Researcher: Which surface does this antibody Fv cover on its target, a YbaB/EbfC DNA-binding family protein from Actinoallomurus?

The target is: MGKASERQDSPVTGTAADGMVRVSFGADGLIKSVTIAPQAKRLAMGDIADAVLEALSAAQEELLRRVADGRREADQEAAQRLSRELEEINAEYLRQTAVYQQMGAEILKRMDG

The starting design is: VH: QVQLQESGPGLVKPSETLSLTCTVSGFHVGLYSLHWVRQAPGKGLEWLGVIRSNGNTKYNTPFTSRLTISVDTSKNQFSLKLSSVTAADTAVYYCARLFNNYLGHWGQGTLVTVSS VL: EIVLTQSPDFQSVTPKEKVTITCRASQSIDSYLHWYQQKPDQSPKLLIKHAFLLSSGIPSRFSGSGSGTDFTLTINSLEAEDAATYYCQQNIDNRATFGQGTKLEIK

Modeller: It covers a helical face carrying E54, E61, E62 and R65, plus a patch around D18, L43 and D47. All structures and binding outcomes here are computed, not measured. Binder residues are marked HC or LC, for heavy or light chain, and unmarked residues are the target's. Numbering is sequential along each chain. Each trial is compared with the template, the best design so far.

Researcher: Does LC Y32->Q cost us anything in binding?

Modeller: Yes, predicted binding falls. This CDR-L1 tyrosine hydrogen-bonds to E62 and R65 and rests against R65. Glutamine probably cannot replace the ring's reach and surface, though the variant has no reliable pose to confirm that.

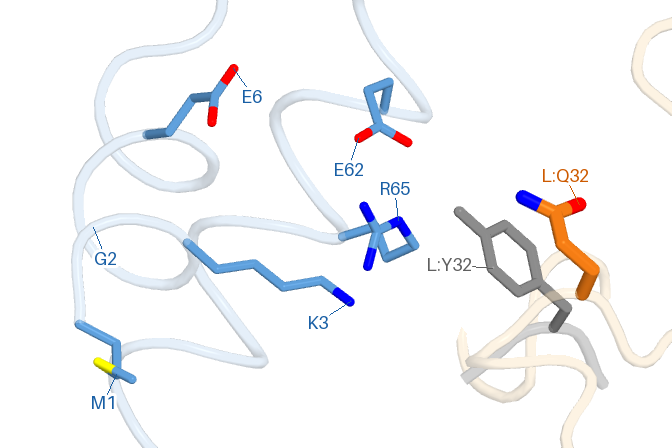
LC Y32->Q with target residues including E62 and R65; the old side chain is gray, the new one orange and the target's residues blue. Dashes in these pictures mark polar contacts in a single prediction; some don't hold up in repeat predictions, and the text doesn't count them.

Researcher: True or false: with LC N91->Y + LC I92->L, the binder no longer binds as well as the template.

Modeller: False; it is predicted to bind better, and both substitutions are kept. LC I92 only grazes M1, and neither new CDR-L3 residue makes a lasting target contact, so the contacts leave this gain unexplained.

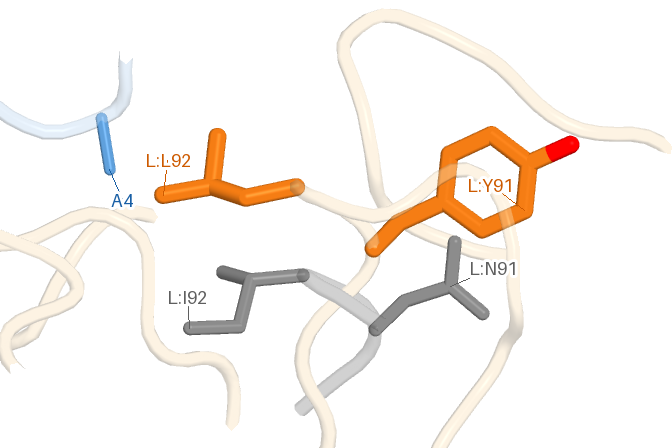
LC N91->Y + LC I92->L, with target A4.

Researcher: Predict the direction in which LC K49->Y shifts affinity.

Modeller: Downward; predicted affinity drops sharply. This framework lysine lies against E61 and forms a salt bridge with it. The variant cannot be placed with confidence, but a bulky neutral ring plausibly makes a poor partner for that carboxylate.

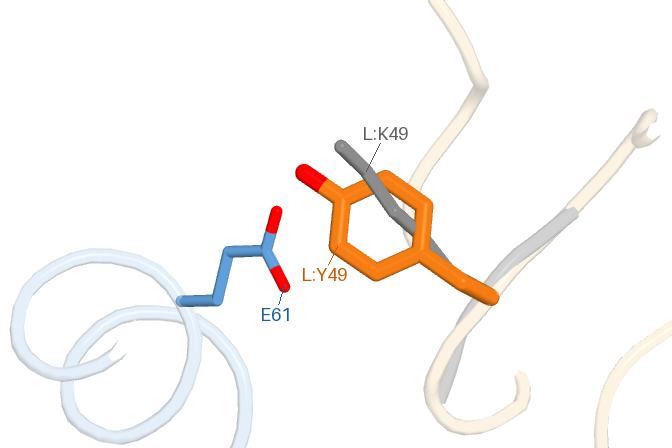
LC K49->Y with target E61, the variant overlaid on the earlier design's pose.

Researcher: With HC S33->A, would the binder hold on more firmly?

Modeller: Yes, more firmly in the prediction, and this becomes the template. The CDR-H1 serine hydrogen-bonds to D18, which alanine only brushes. However, HC R52 now meets D18 in a salt bridge and LC Y32 settles against E62, while HC R97 loses its bridge to E54. Removing the hydroxyl may free D18 for a charged partner.

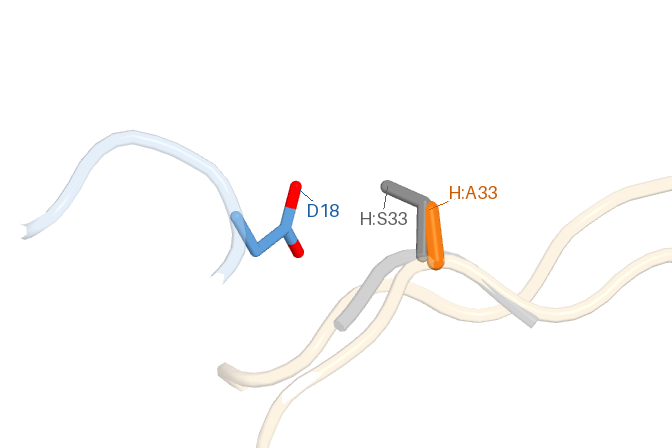
HC S33->A, with target D18.

Researcher: Would HC L31->Y + HC Y102->Q count as affinity-maturing?

Modeller: No, it erodes predicted affinity. In CDR-H1, leucine touches L43 and D47, whereas tyrosine touches M20 and L43 and hydrogen-bonds to the backbones of D18 and Q39. In CDR-H3, glutamine keeps the hydrogen bond to E61 but loses the ring's packing. That loss may outweigh the new contacts, though either substitution could be responsible.

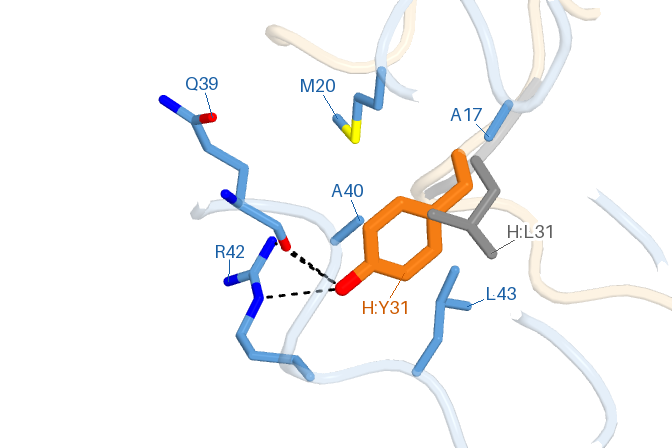
HC L31->Y with target residues including M20, Q39 and L43, the old binder overlaid on the new pose.

Researcher: Is there a binding cost to HC N101->D?

Modeller: No, modelled binding improves, and the aspartate is carried forward. Neither residue at this CDR-H3 position engages the target consistently. The added charge might influence the loop's shape, but the contacts offer no explanation.

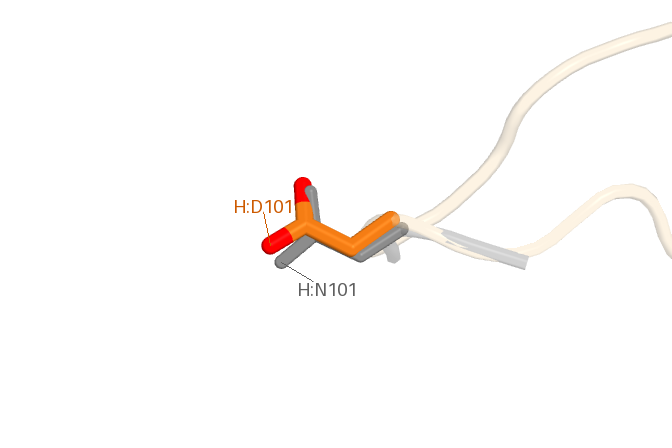
HC N101->D, with no target residue near enough to draw.

Researcher: True or false: HC F99->N leaves binding weaker than the template's.

Modeller: True, it is expected to bind less well. The CDR-H3 phenylalanine covers E54 and A58, while asparagine scarcely reaches E54. Among other shifts, HC H28 loses its hydrogen bond to D47. Even an acidic helix offers nonpolar surface, and a small amide probably covers too little of it.

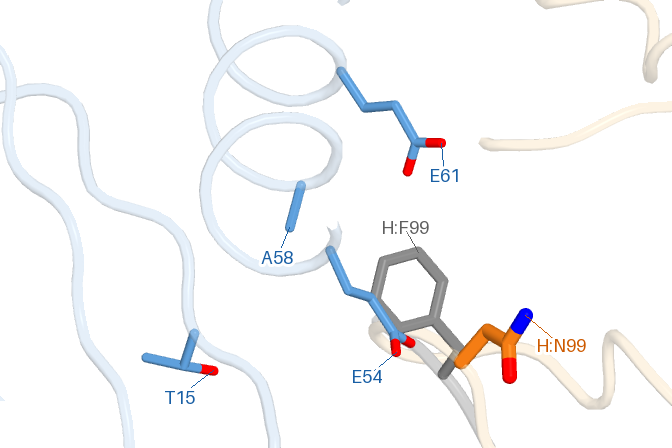
HC F99->N, with target T15, E54, A58 and E61.

Researcher: Which way does HC R97->G + LC F52->W move affinity?

Modeller: Steeply downward, by the prediction. HC R97 only skims E54, and glycine makes no stable contact. In CDR-L2, phenylalanine lies along R65, A68, D69 and R72; tryptophan keeps A68 but otherwise shifts to L64, A79 and Q80. Heavy-chain contacts with D47, E54 and A58 also disappear. Glycine may loosen CDR-H3, or the larger ring may displace the binder; this trial cannot separate them.

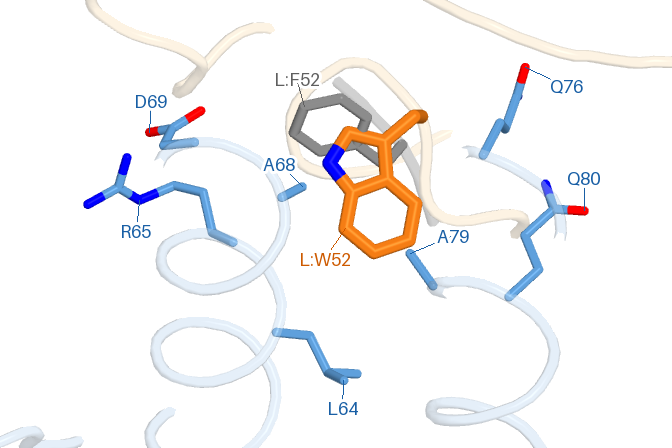
LC F52->W, with target residues including L64, A68, A79 and Q80.

Researcher: Would HC N100->R give a firmer hold?

Modeller: No, the modelled hold is less firm. The CDR-H3 asparagine sits against A58 and hydrogen-bonds to E61. Arginine forms salt bridges with E61 and E62, but approaches the positive R65, and CDR-H1 loses hydrogen bonds to D18 and D47. Repulsion and bulk may cost more than the bridges return.

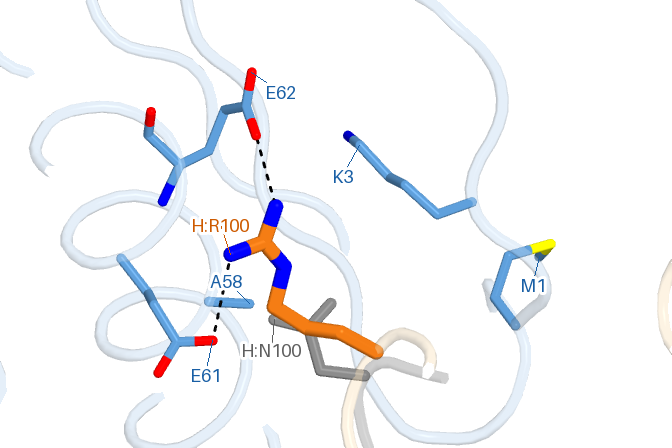
HC N100->R, with target residues including A58, E61 and E62.

Researcher: Is HC H28->Y + HC L31->M an affinity-maturing change?

Modeller: Yes, it matures predicted affinity, and both join the template. At HC position 28, a hydrogen bond to D47 gives way to packing against L43. Methionine preserves leucine's backbone bond to D18 and its contacts with L43 and D47. Better coverage of hydrophobic L43 is a plausible reason, but the credit belongs to the pair.

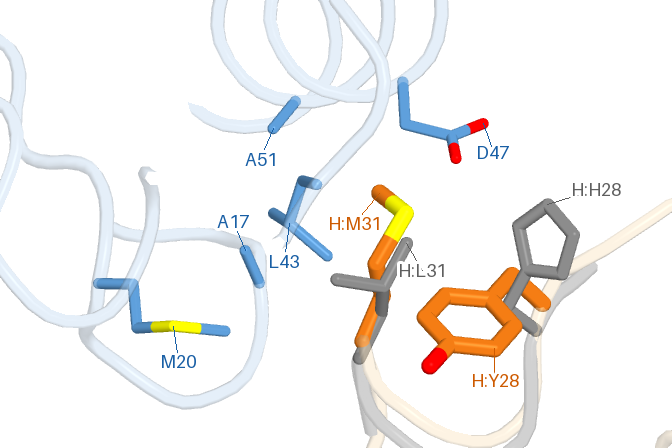
HC H28->Y + HC L31->M, with target residues including M20, L43 and D47.

Researcher: Do we give up any binding with HC S53->R + HC N100->V?

Modeller: Yes, the predicted loss is large. The CDR-H2 serine nestles against D18 and hydrogen-bonds to D18 and R42, while the asparagine bonds to E61. Arginine may crowd that loop, and valine's side chain cannot hydrogen-bond, but without a trustworthy pose both explanations are tentative.

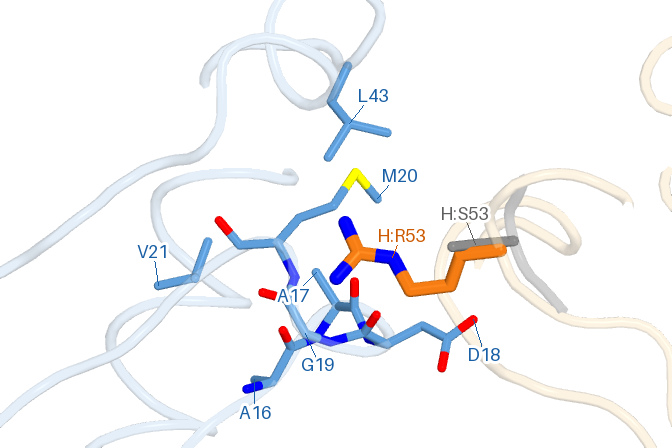
HC S53->R with target residues including A17, D18 and M20, the variant overlaid on the earlier design's pose.

Researcher: True or false: with HC M31->R + LC F52->D, binding falls below the template's.

Modeller: True, computed binding is weaker, and the pose changes. Arginine leaves methionine's site at D18, L43 and D47 for L53 and S57. Aspartate retains none of phenylalanine's contacts from R65 to R72. Both sites may prefer nonpolar side chains, although neither substitution is tested alone.

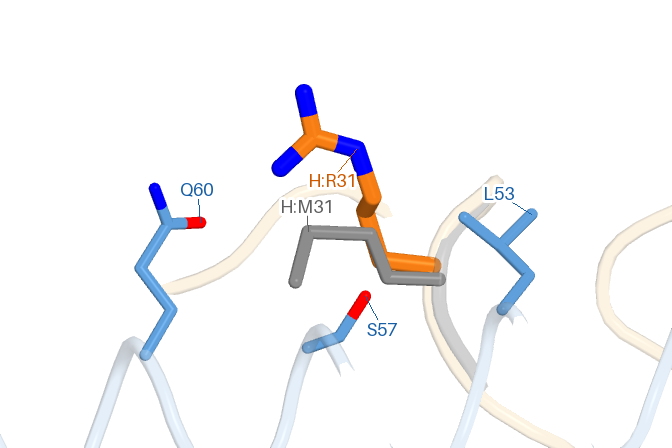
HC M31->R with target L53, S57 and Q60, the old binder overlaid on the new pose.

Researcher: In which direction should HC Y102->R shift affinity?

Modeller: Downward; affinity is expected to drop. Tyrosine both hydrogen-bonds to E61 and leans on it, whereas arginine offers only a salt bridge. Glutamine here loses the same packing, which suggests that the ring's fit matters more than an opposite charge.

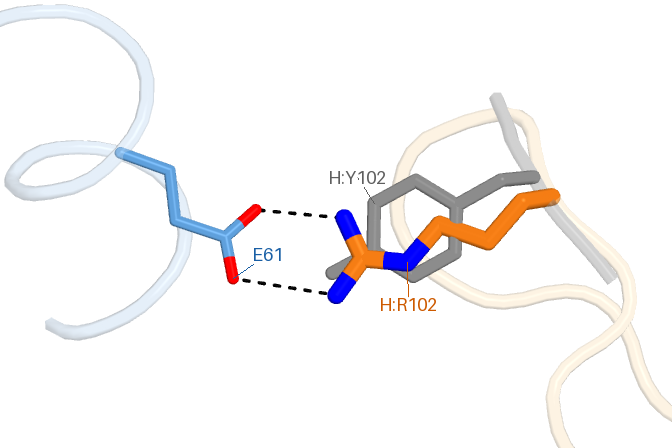
HC Y102->R, with target E61.

Researcher: Would the binder grip more firmly with HC F99->Y?

Modeller: No, it is predicted to grip about as firmly, so the template keeps phenylalanine. Tyrosine still covers E54 and A58 and adds hydrogen bonds to their backbone. Those may merely repay the cost of taking the hydroxyl out of water.

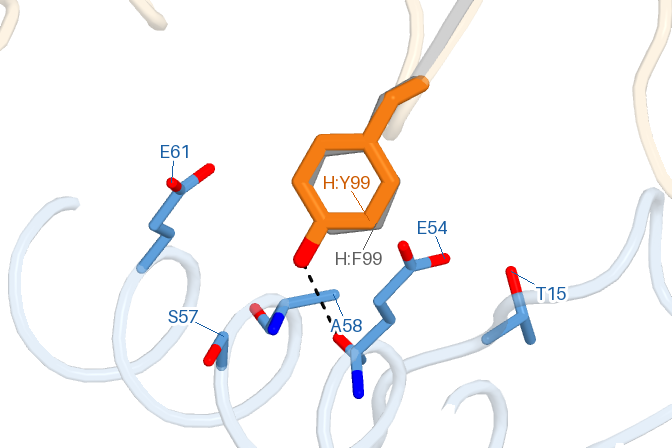
HC F99->Y, with target residues including E54, S57 and A58.

Researcher: Would you call HC Y28->S affinity-maturing?

Modeller: No, computed affinity erodes. Serine gives up the contact with L43 and hydrogen-bonds to D47, as the original histidine does. This single substitution supports the idea that covering L43 is worth more here than that polar link.

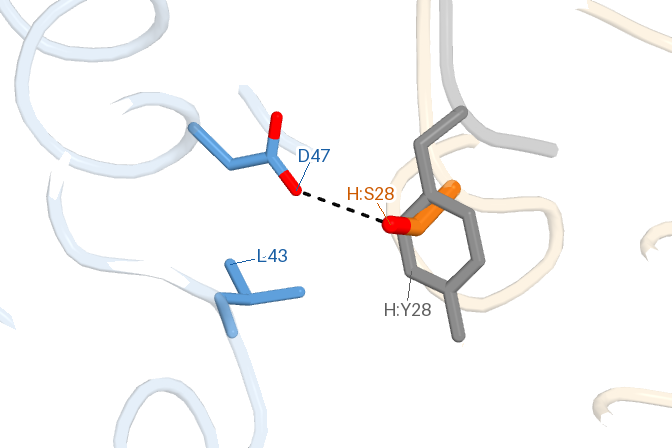
HC Y28->S, with target L43 and D47.

Researcher: Which design comes out best overall?

Modeller: The one carrying HC H28->Y + HC L31->M + HC S33->A + HC N101->D + LC N91->Y + LC I92->L. It is predicted to bind far better than the start, with a confidently modelled interface.

Its sequence is: VH: QVQLQESGPGLVKPSETLSLTCTVSGFYVGMYALHWVRQAPGKGLEWLGVIRSNGNTKYNTPFTSRLTISVDTSKNQFSLKLSSVTAADTAVYYCARLFNDYLGHWGQGTLVTVSS VL: EIVLTQSPDFQSVTPKEKVTITCRASQSIDSYLHWYQQKPDQSPKLLIKHAFLLSSGIPSRFSGSGSGTDFTLTINSLEAEDAATYYCQQYLDNRATFGQGTKLEIK

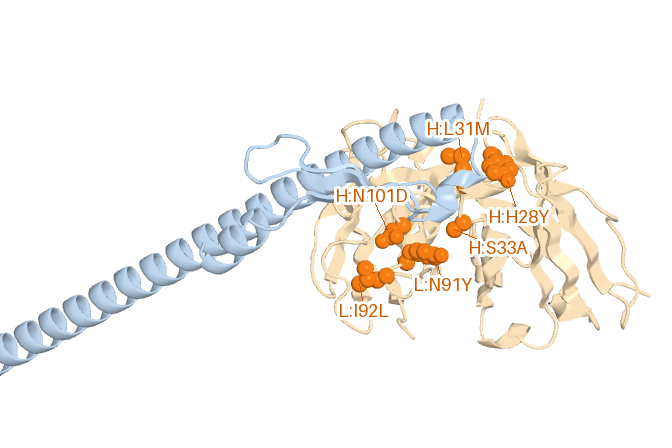
The whole final complex, with the target pale blue, the binder pale orange and side chains that differ from the start as orange spheres.

Researcher: What does this target want from a binder?

Modeller: Around L43 and D18, the predictions favor an aromatic HC Y28, a flexible nonpolar HC M31 and a small HC A33, with HC R52 and HC S53 as polar partners for D18. Along the helix, they favor HC Y32 at E54 and a ring at HC position 99 over E54 and A58. E61 is best served by positive LC K49, compact polar HC N100 and aromatic HC Y102. LC Y32 holds E62 and R65, and LC F52 covers the stretch toward R72. HC D101 and the LC Y91 and LC L92 pair are favored without evident contacts.

The predictions discourage trading these rings for polar or charged side chains, removing LC K49, or adding arginine simply because the surface is acidic. Glycine at HC position 97 and tryptophan at LC position 52 are disfavored at least together. On this surface, a new hydrogen bond or salt bridge seldom appears to make up for lost packing.